Designing a minibinder against a PadR transcription regulator

The target was a Bacillota protein containing the N-terminal domain of the PadR family of transcription regulators. The sequence used, possibly one domain of the full protein, was: MPREQFQNLTEPMYYILISLIEERCGVDIMASVEEISKGRVKVGPGTLYALLGRFEKEGIIRETEVVGRKRSYIITNKGLEILKDEYNRLILLVEDGKSFLGGYNNGIGK

The binding site was a mostly helical surface, bordered by strands and loops. The starting design was a helical minibinder of 73 residues: GKTEAEKMLEILKEAKGENFKKAMDFDGDAIDNSPEFRKEVADLLRKKGYDVTPENLDADKLEEVVEEILKKQ

Every structure and every effect on binding described here was predicted by computer, not measured. A script chose the swaps, and each variant was built on and compared with the best design so far, called the incumbent.

The first variant combined K7R and A30N. In binder helix 1, K7 lay against the target's G46 and hydrogen-bonded to its T47, while A30 in helix 2 rested on the target's P45. The variant's affinity was estimated to be lower than that of the starting design, which stayed the incumbent. Both new residues kept the same partners, so the contacts did not explain the loss, and neither swap could be singled out.

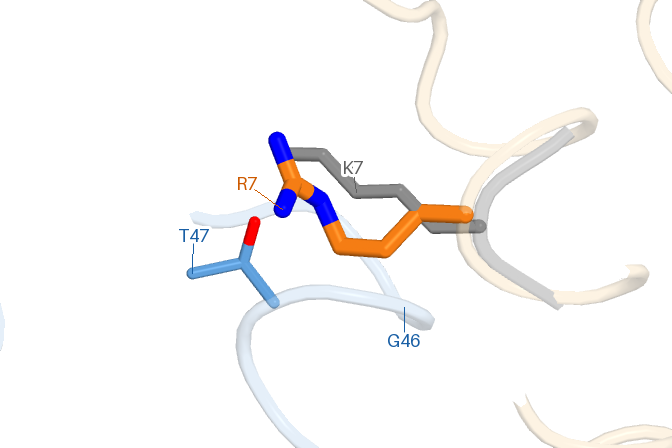
K7R beside target G46 and T47, with the old side chain in gray, the new one in orange and the target's residues in blue. Each close-up shows one of several predicted models, with close polar atoms joined by dashes; a bond that most other predictions lack is treated as absent in the text.

Next came E4W in helix 1. The glutamate sat against the target's G44 and P45, hydrogen-bonded to the backbone of G46 and T47, and also bonded to the T47 side chain. Set against the incumbent, the variant's predicted affinity came out far behind. The binder could not be placed on the target with confidence, leaving no new contacts to interpret. A carboxylate is well suited to accepting hydrogen bonds from backbone amides and a threonine hydroxyl, and a bulky tryptophan probably could not stand in for it.

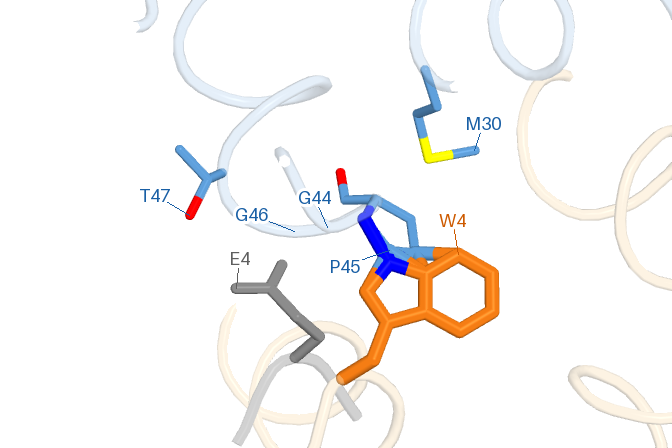
E4W with target M30, G44, P45, G46 and T47.

Another variant paired N19D in helix 2 with K47E in helix 3. The binder's N19 only grazed the target's Y49, and its K47 had no lasting contact with the target. With both swaps installed, the design was predicted to be a superior binder, and it became the incumbent. D19 still only grazed Y49, and E47 found no steady partner. The binder had become more negative, but the contacts did not explain the gain or show which swap supplied it.

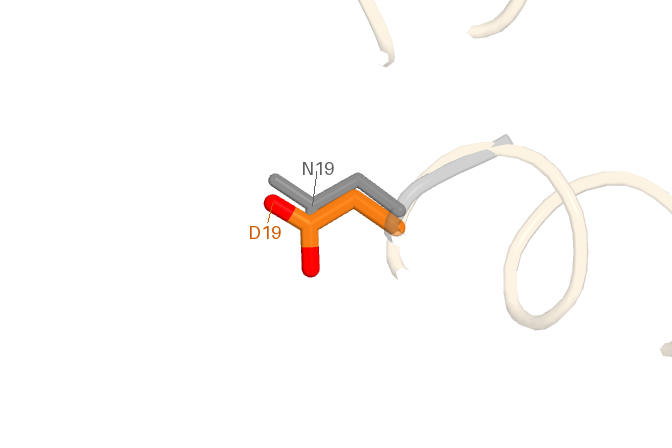
N19D, with no target residue near enough to draw.

K22E and D25N were then made together in helix 2. K22 formed salt bridges with the target's E56 and E63 and leaned on its R71, while D25 lay against the target's R69 and paired with R71. Affinity was estimated to be far lower than the incumbent's. E22 now bridged to R71, N25 kept only the R69 contact, and binder D29 lost touch with target K70. Putting a negative charge where a lysine had served the target's glutamates was a likely cause, though the swaps were not separated.

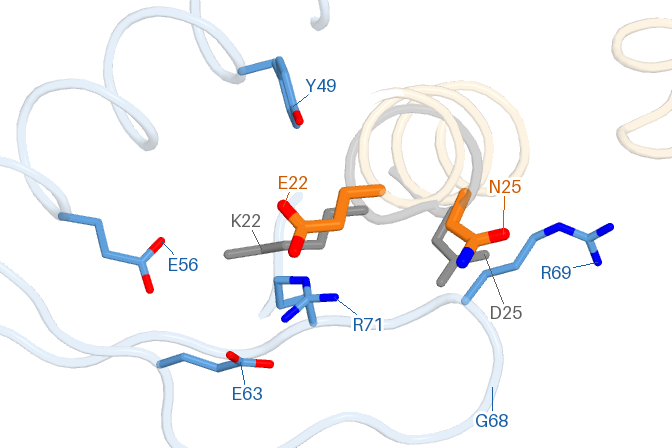
K22E and D25N among target Y49, E56, E63, R69 and R71.

D32E lengthened an acidic side chain in helix 2 that had no stable contact with the target. Its computed affinity came out about even with the incumbent's, and the swap was not kept. E32 found no partner either. The contact between binder D29 and target K70 disappeared, suggesting that it contributed little.

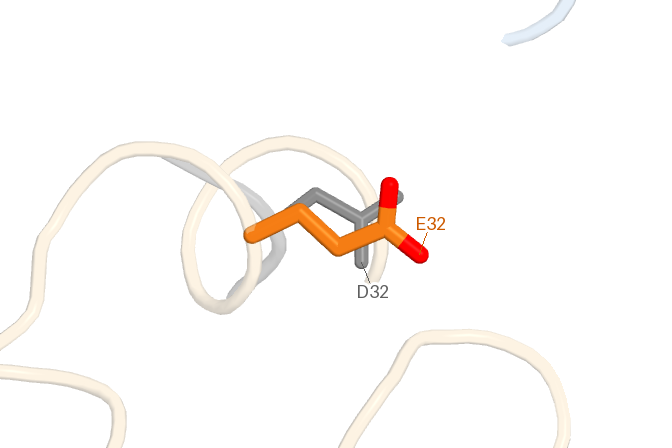
D32E, with no target residue close enough to appear.

D27F replaced another helix 2 aspartate that had no stable contact with the target. With it installed, the design was predicted to be a far superior binder, and it became the incumbent, carrying N19D and K47E along. The new ring settled against the target's P45, G46 and Y49. Proline, glycine and tyrosine offer a largely nonpolar surface, and covering it with phenylalanine probably outweighed the accompanying loss of the salt bridge between binder D25 and target R71.

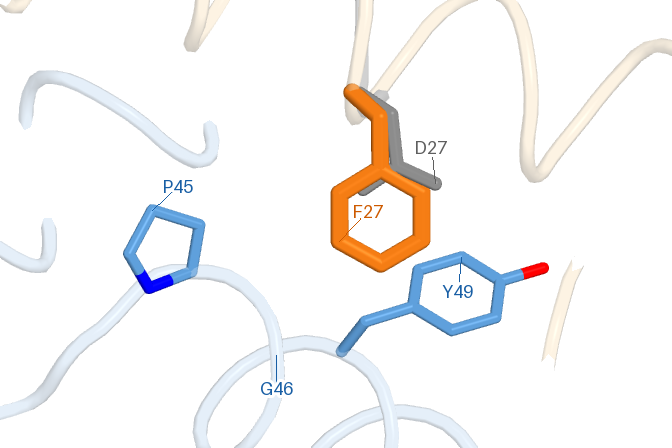
D27F beside target P45, G46 and Y49.

The next variant combined A23V in helix 2 with F37M in helix 3. A23 nestled against the target's Y49 and hydrogen-bonded to it through the binder's backbone, while F37 touched the target's P45. Affinity was estimated to be lower than the incumbent's. Both replacements kept their neighbours, and binder F26 gained contact with target G26 and L52, but the hydrogen bond vanished, as did the bridge from binder K22 to target E63. Valine may have crowded Y49, or methionine may have covered the proline less well.

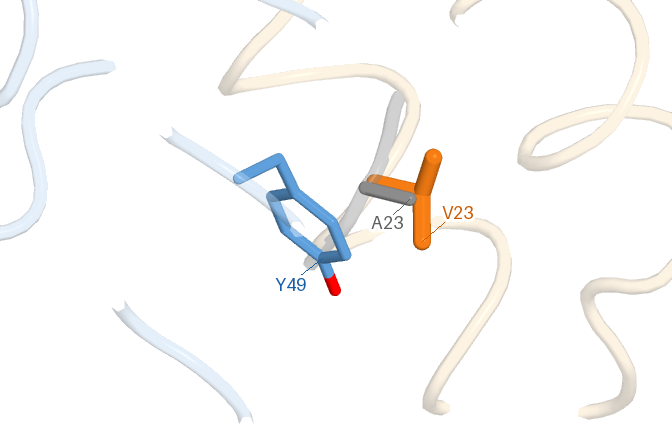
A23V next to target Y49.

A30V enlarged the alanine resting on the target's P45. Against the incumbent, its predicted affinity came out roughly level, and it was set aside. Valine reached the target's M30 as well as P45, and salt bridges to the target's R69 and R71 appeared elsewhere. There seemed to be room for a little more bulk, but the extra contacts brought no clear benefit.

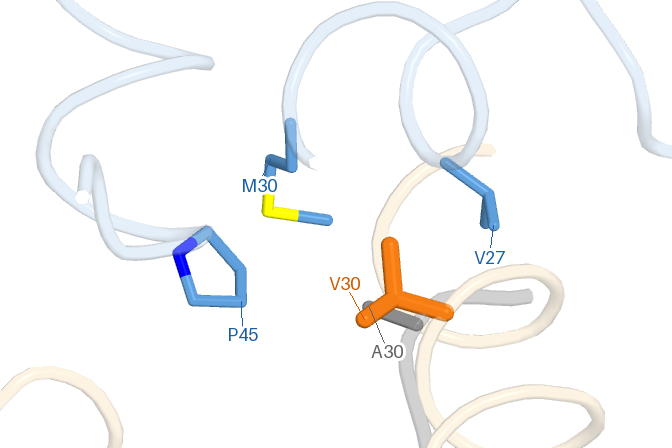
A30V with target V27, M30 and P45.

D29E extended a helix 2 aspartate that lay against the target's K70 and formed a salt bridge with it. The result was predicted to be an equivalent binder, so the incumbent stayed. E29 touched both R69 and K70 without that bridge, and binder D25 switched its own bridge from target R69 to R71. These long, flexible side chains probably allowed several arrangements of similar value.

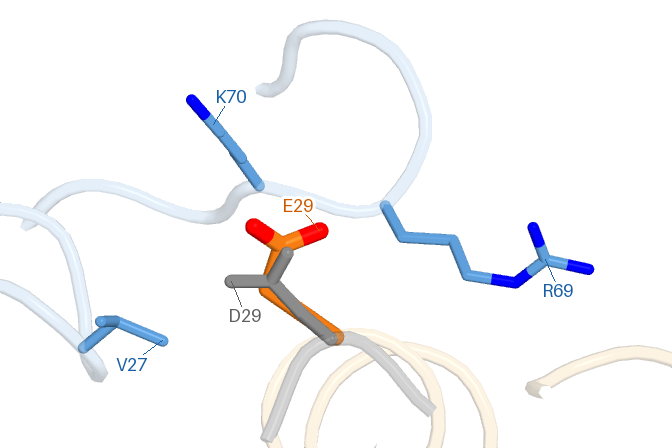
D29E with target V27, R69 and K70.

A15N changed a binder loop residue with no persistent target contact. Affinity was estimated to be close to the incumbent's, and the swap was dropped. The asparagine did not engage the target either, which likely explained the indifference.

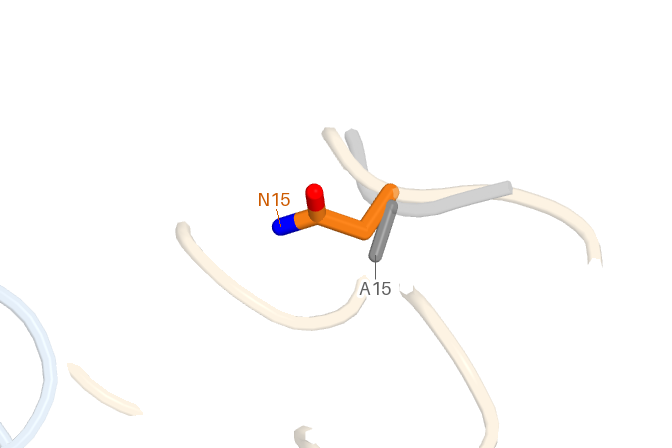
A15N, with no target residue within drawing range.

F27Y added a hydroxyl to the ring lying on the target's P45, G46 and Y49. Its computed affinity came out behind the incumbent's. Tyrosine touched the same residues, so the contacts alone gave no reason. One plausible reading was that the hydroxyl had to shed water near this surface without gaining a hydrogen bond in return.

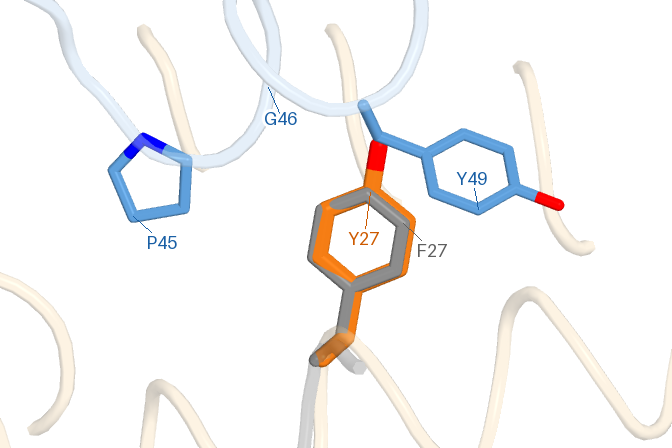
F27Y beside target P45, G46 and Y49.

D19L revisited the binder position that only brushed the target's Y49. With leucine installed, the design was expected to bind about equally well, and D19 stayed. Leucine made the same glancing contact, which suggested that a negative charge here was not essential, despite the earlier gain from N19D with K47E.

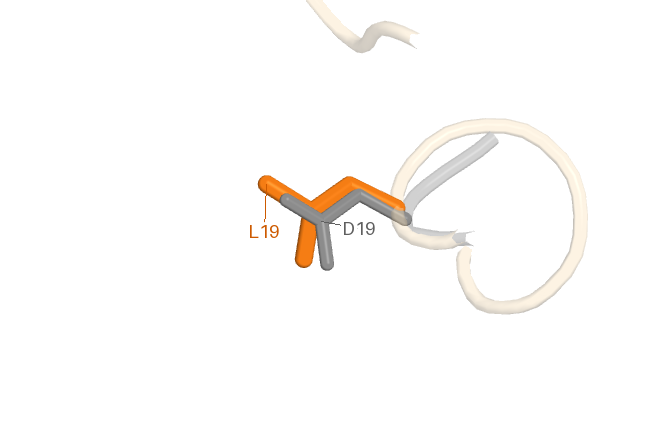
D19L, with no target residue near enough to show.

D25A trimmed the aspartate that rested on the target's R69 and formed a salt bridge with it. Affinity was estimated to be near that of the incumbent, which was retained. Alanine still touched R69, and the bridge appeared dispensable. This pointed toward K22E as the costlier half of the earlier pairing with D25N, although the replacement and the incumbent both differed.

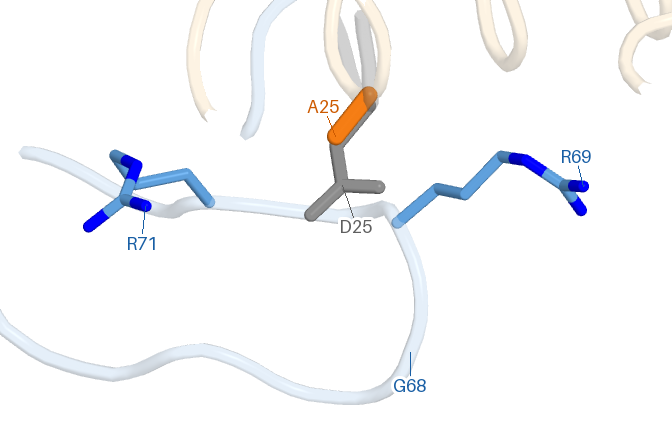
D25A with target G68, R69 and R71.

E4R and I11V were tried together in helix 1. E4 held its hydrogen bonds to the target's G46 and T47, and I11 leaned on the target's Y49. Predicted affinity came out far behind the incumbent's. V11 still reached Y49, but R4 merely skimmed target G44 and P45, and binder K7 lost its hold on G46 and T47. Arginine donates hydrogen bonds where glutamate accepts them, making it the likelier cause, though I11V could have contributed.

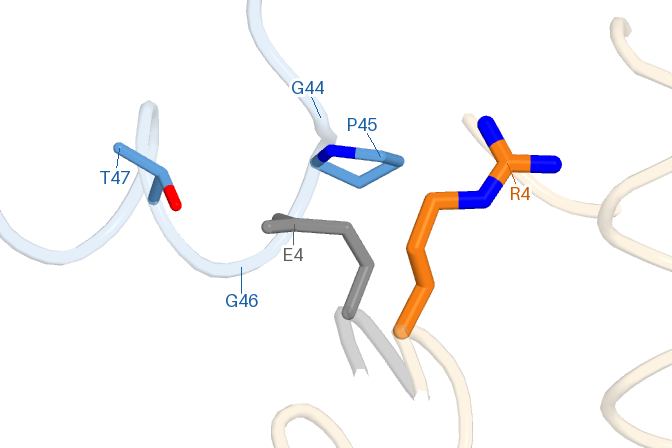
E4R beside target G44, P45, G46 and T47.

Another variant combined E4G with E63Y. The first swap removed that same hydrogen-bonding side chain, and the second replaced the binder's own E63, in helix 4, which only brushed the target's R69. The design was predicted to be a far inferior binder to the incumbent. G4 scarcely reached target G46, Y63 had no steady partner, and binder D25 lost its bridge to R69. Since glycine adds neither bulk nor charge, the missing glutamate bonds were the simplest explanation across the variants at position 4.

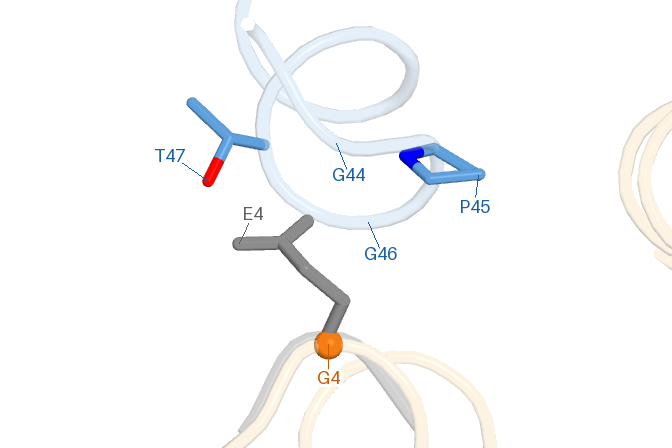
E4G beside target G44, P45, G46 and T47.

F20Y was then paired with E63K. The binder's F20, in helix 2, had no lasting target contact, and its E63 grazed the target's R69. Affinity was estimated to be close to the incumbent's, and neither swap was kept. Neither new residue engaged the target, while R69 traded binder D25 for D32 as its salt-bridge partner. Binder position 63 thus seemed tolerant, further implicating E4G in the previous variant.

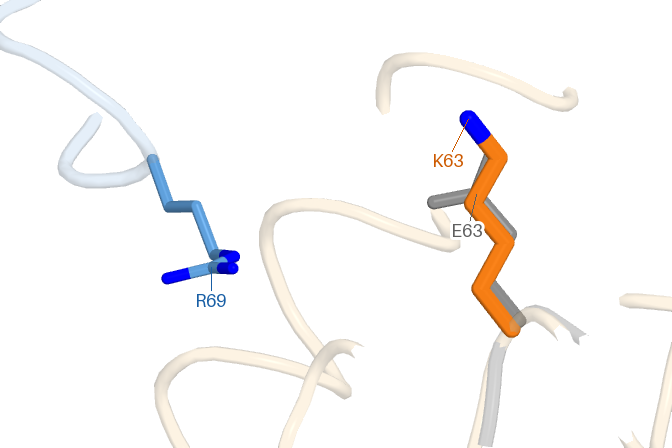
The binder's E63K swap with target R69.

K22Y and F26S were made together in helix 2. K22 bridged to the target's E56 and E63 beside the like-charged R71, and F26 lay across the target's P45, L48 and Y49. Computed affinity came out far behind the incumbent's. Y22 touched target Y49 and R71 and hydrogen-bonded to Y73, while S26 retained only Y49. The lost salt bridges, the lost aromatic packing or both probably outweighed the new contacts.

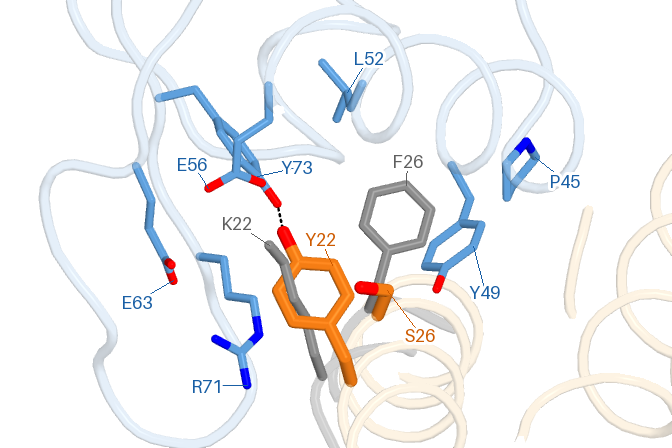
K22Y and F26S among target P45, Y49, E56, E63, R71 and Y73.

The best design overall carried N19D, D27F and K47E. It was predicted to bind far better than the starting design, with a confidently modelled interface. Its sequence was: GKTEAEKMLEILKEAKGEDFKKAMDFFGDAIDNSPEFRKEVADLLREKGYDVTPENLDADKLEEVVEEILKKQ

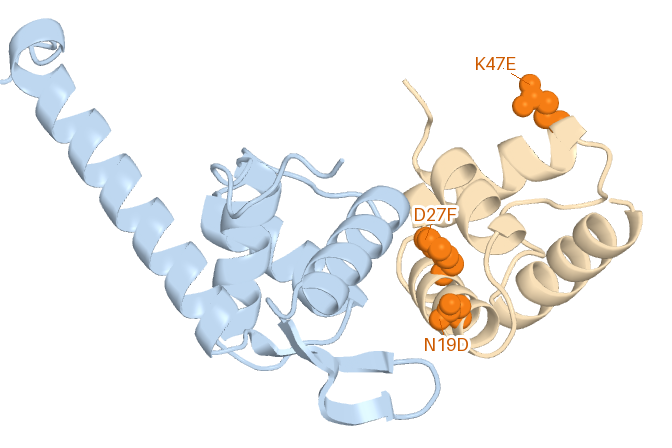
The final complex, with the target in pale blue, the binder in pale orange and the side chains that differ from the start as orange spheres.

For this target, the predictions favored nonpolar cover over its P45, G46, L48 and Y49. Phenylalanine at binder position 27 was the clearest lesson, outperforming both aspartate and tyrosine in single swaps. The binder's F26, I11, A23, A30 and F37 completed that cover. Position 30 accepted either alanine or valine, while the others were changed only in pairs, leaving their individual worth uncertain.

The predictions also favored glutamate at binder position 4, hydrogen-bonded to target G46 and T47 with binder K7 alongside, and probably lysine at position 22, facing target E56 and E63. Binder positions 15, 19, 20, 25, 29, 32 and 63 each tolerated a swap, and salt bridges to the target's R69, K70 and R71 could come and go with little predicted effect. The changes to avoid were replacing the binder's E4, putting a polar group at position 27 and, on the evidence of paired swaps, giving up the positive charge at 22 or the aromatic ring at 26.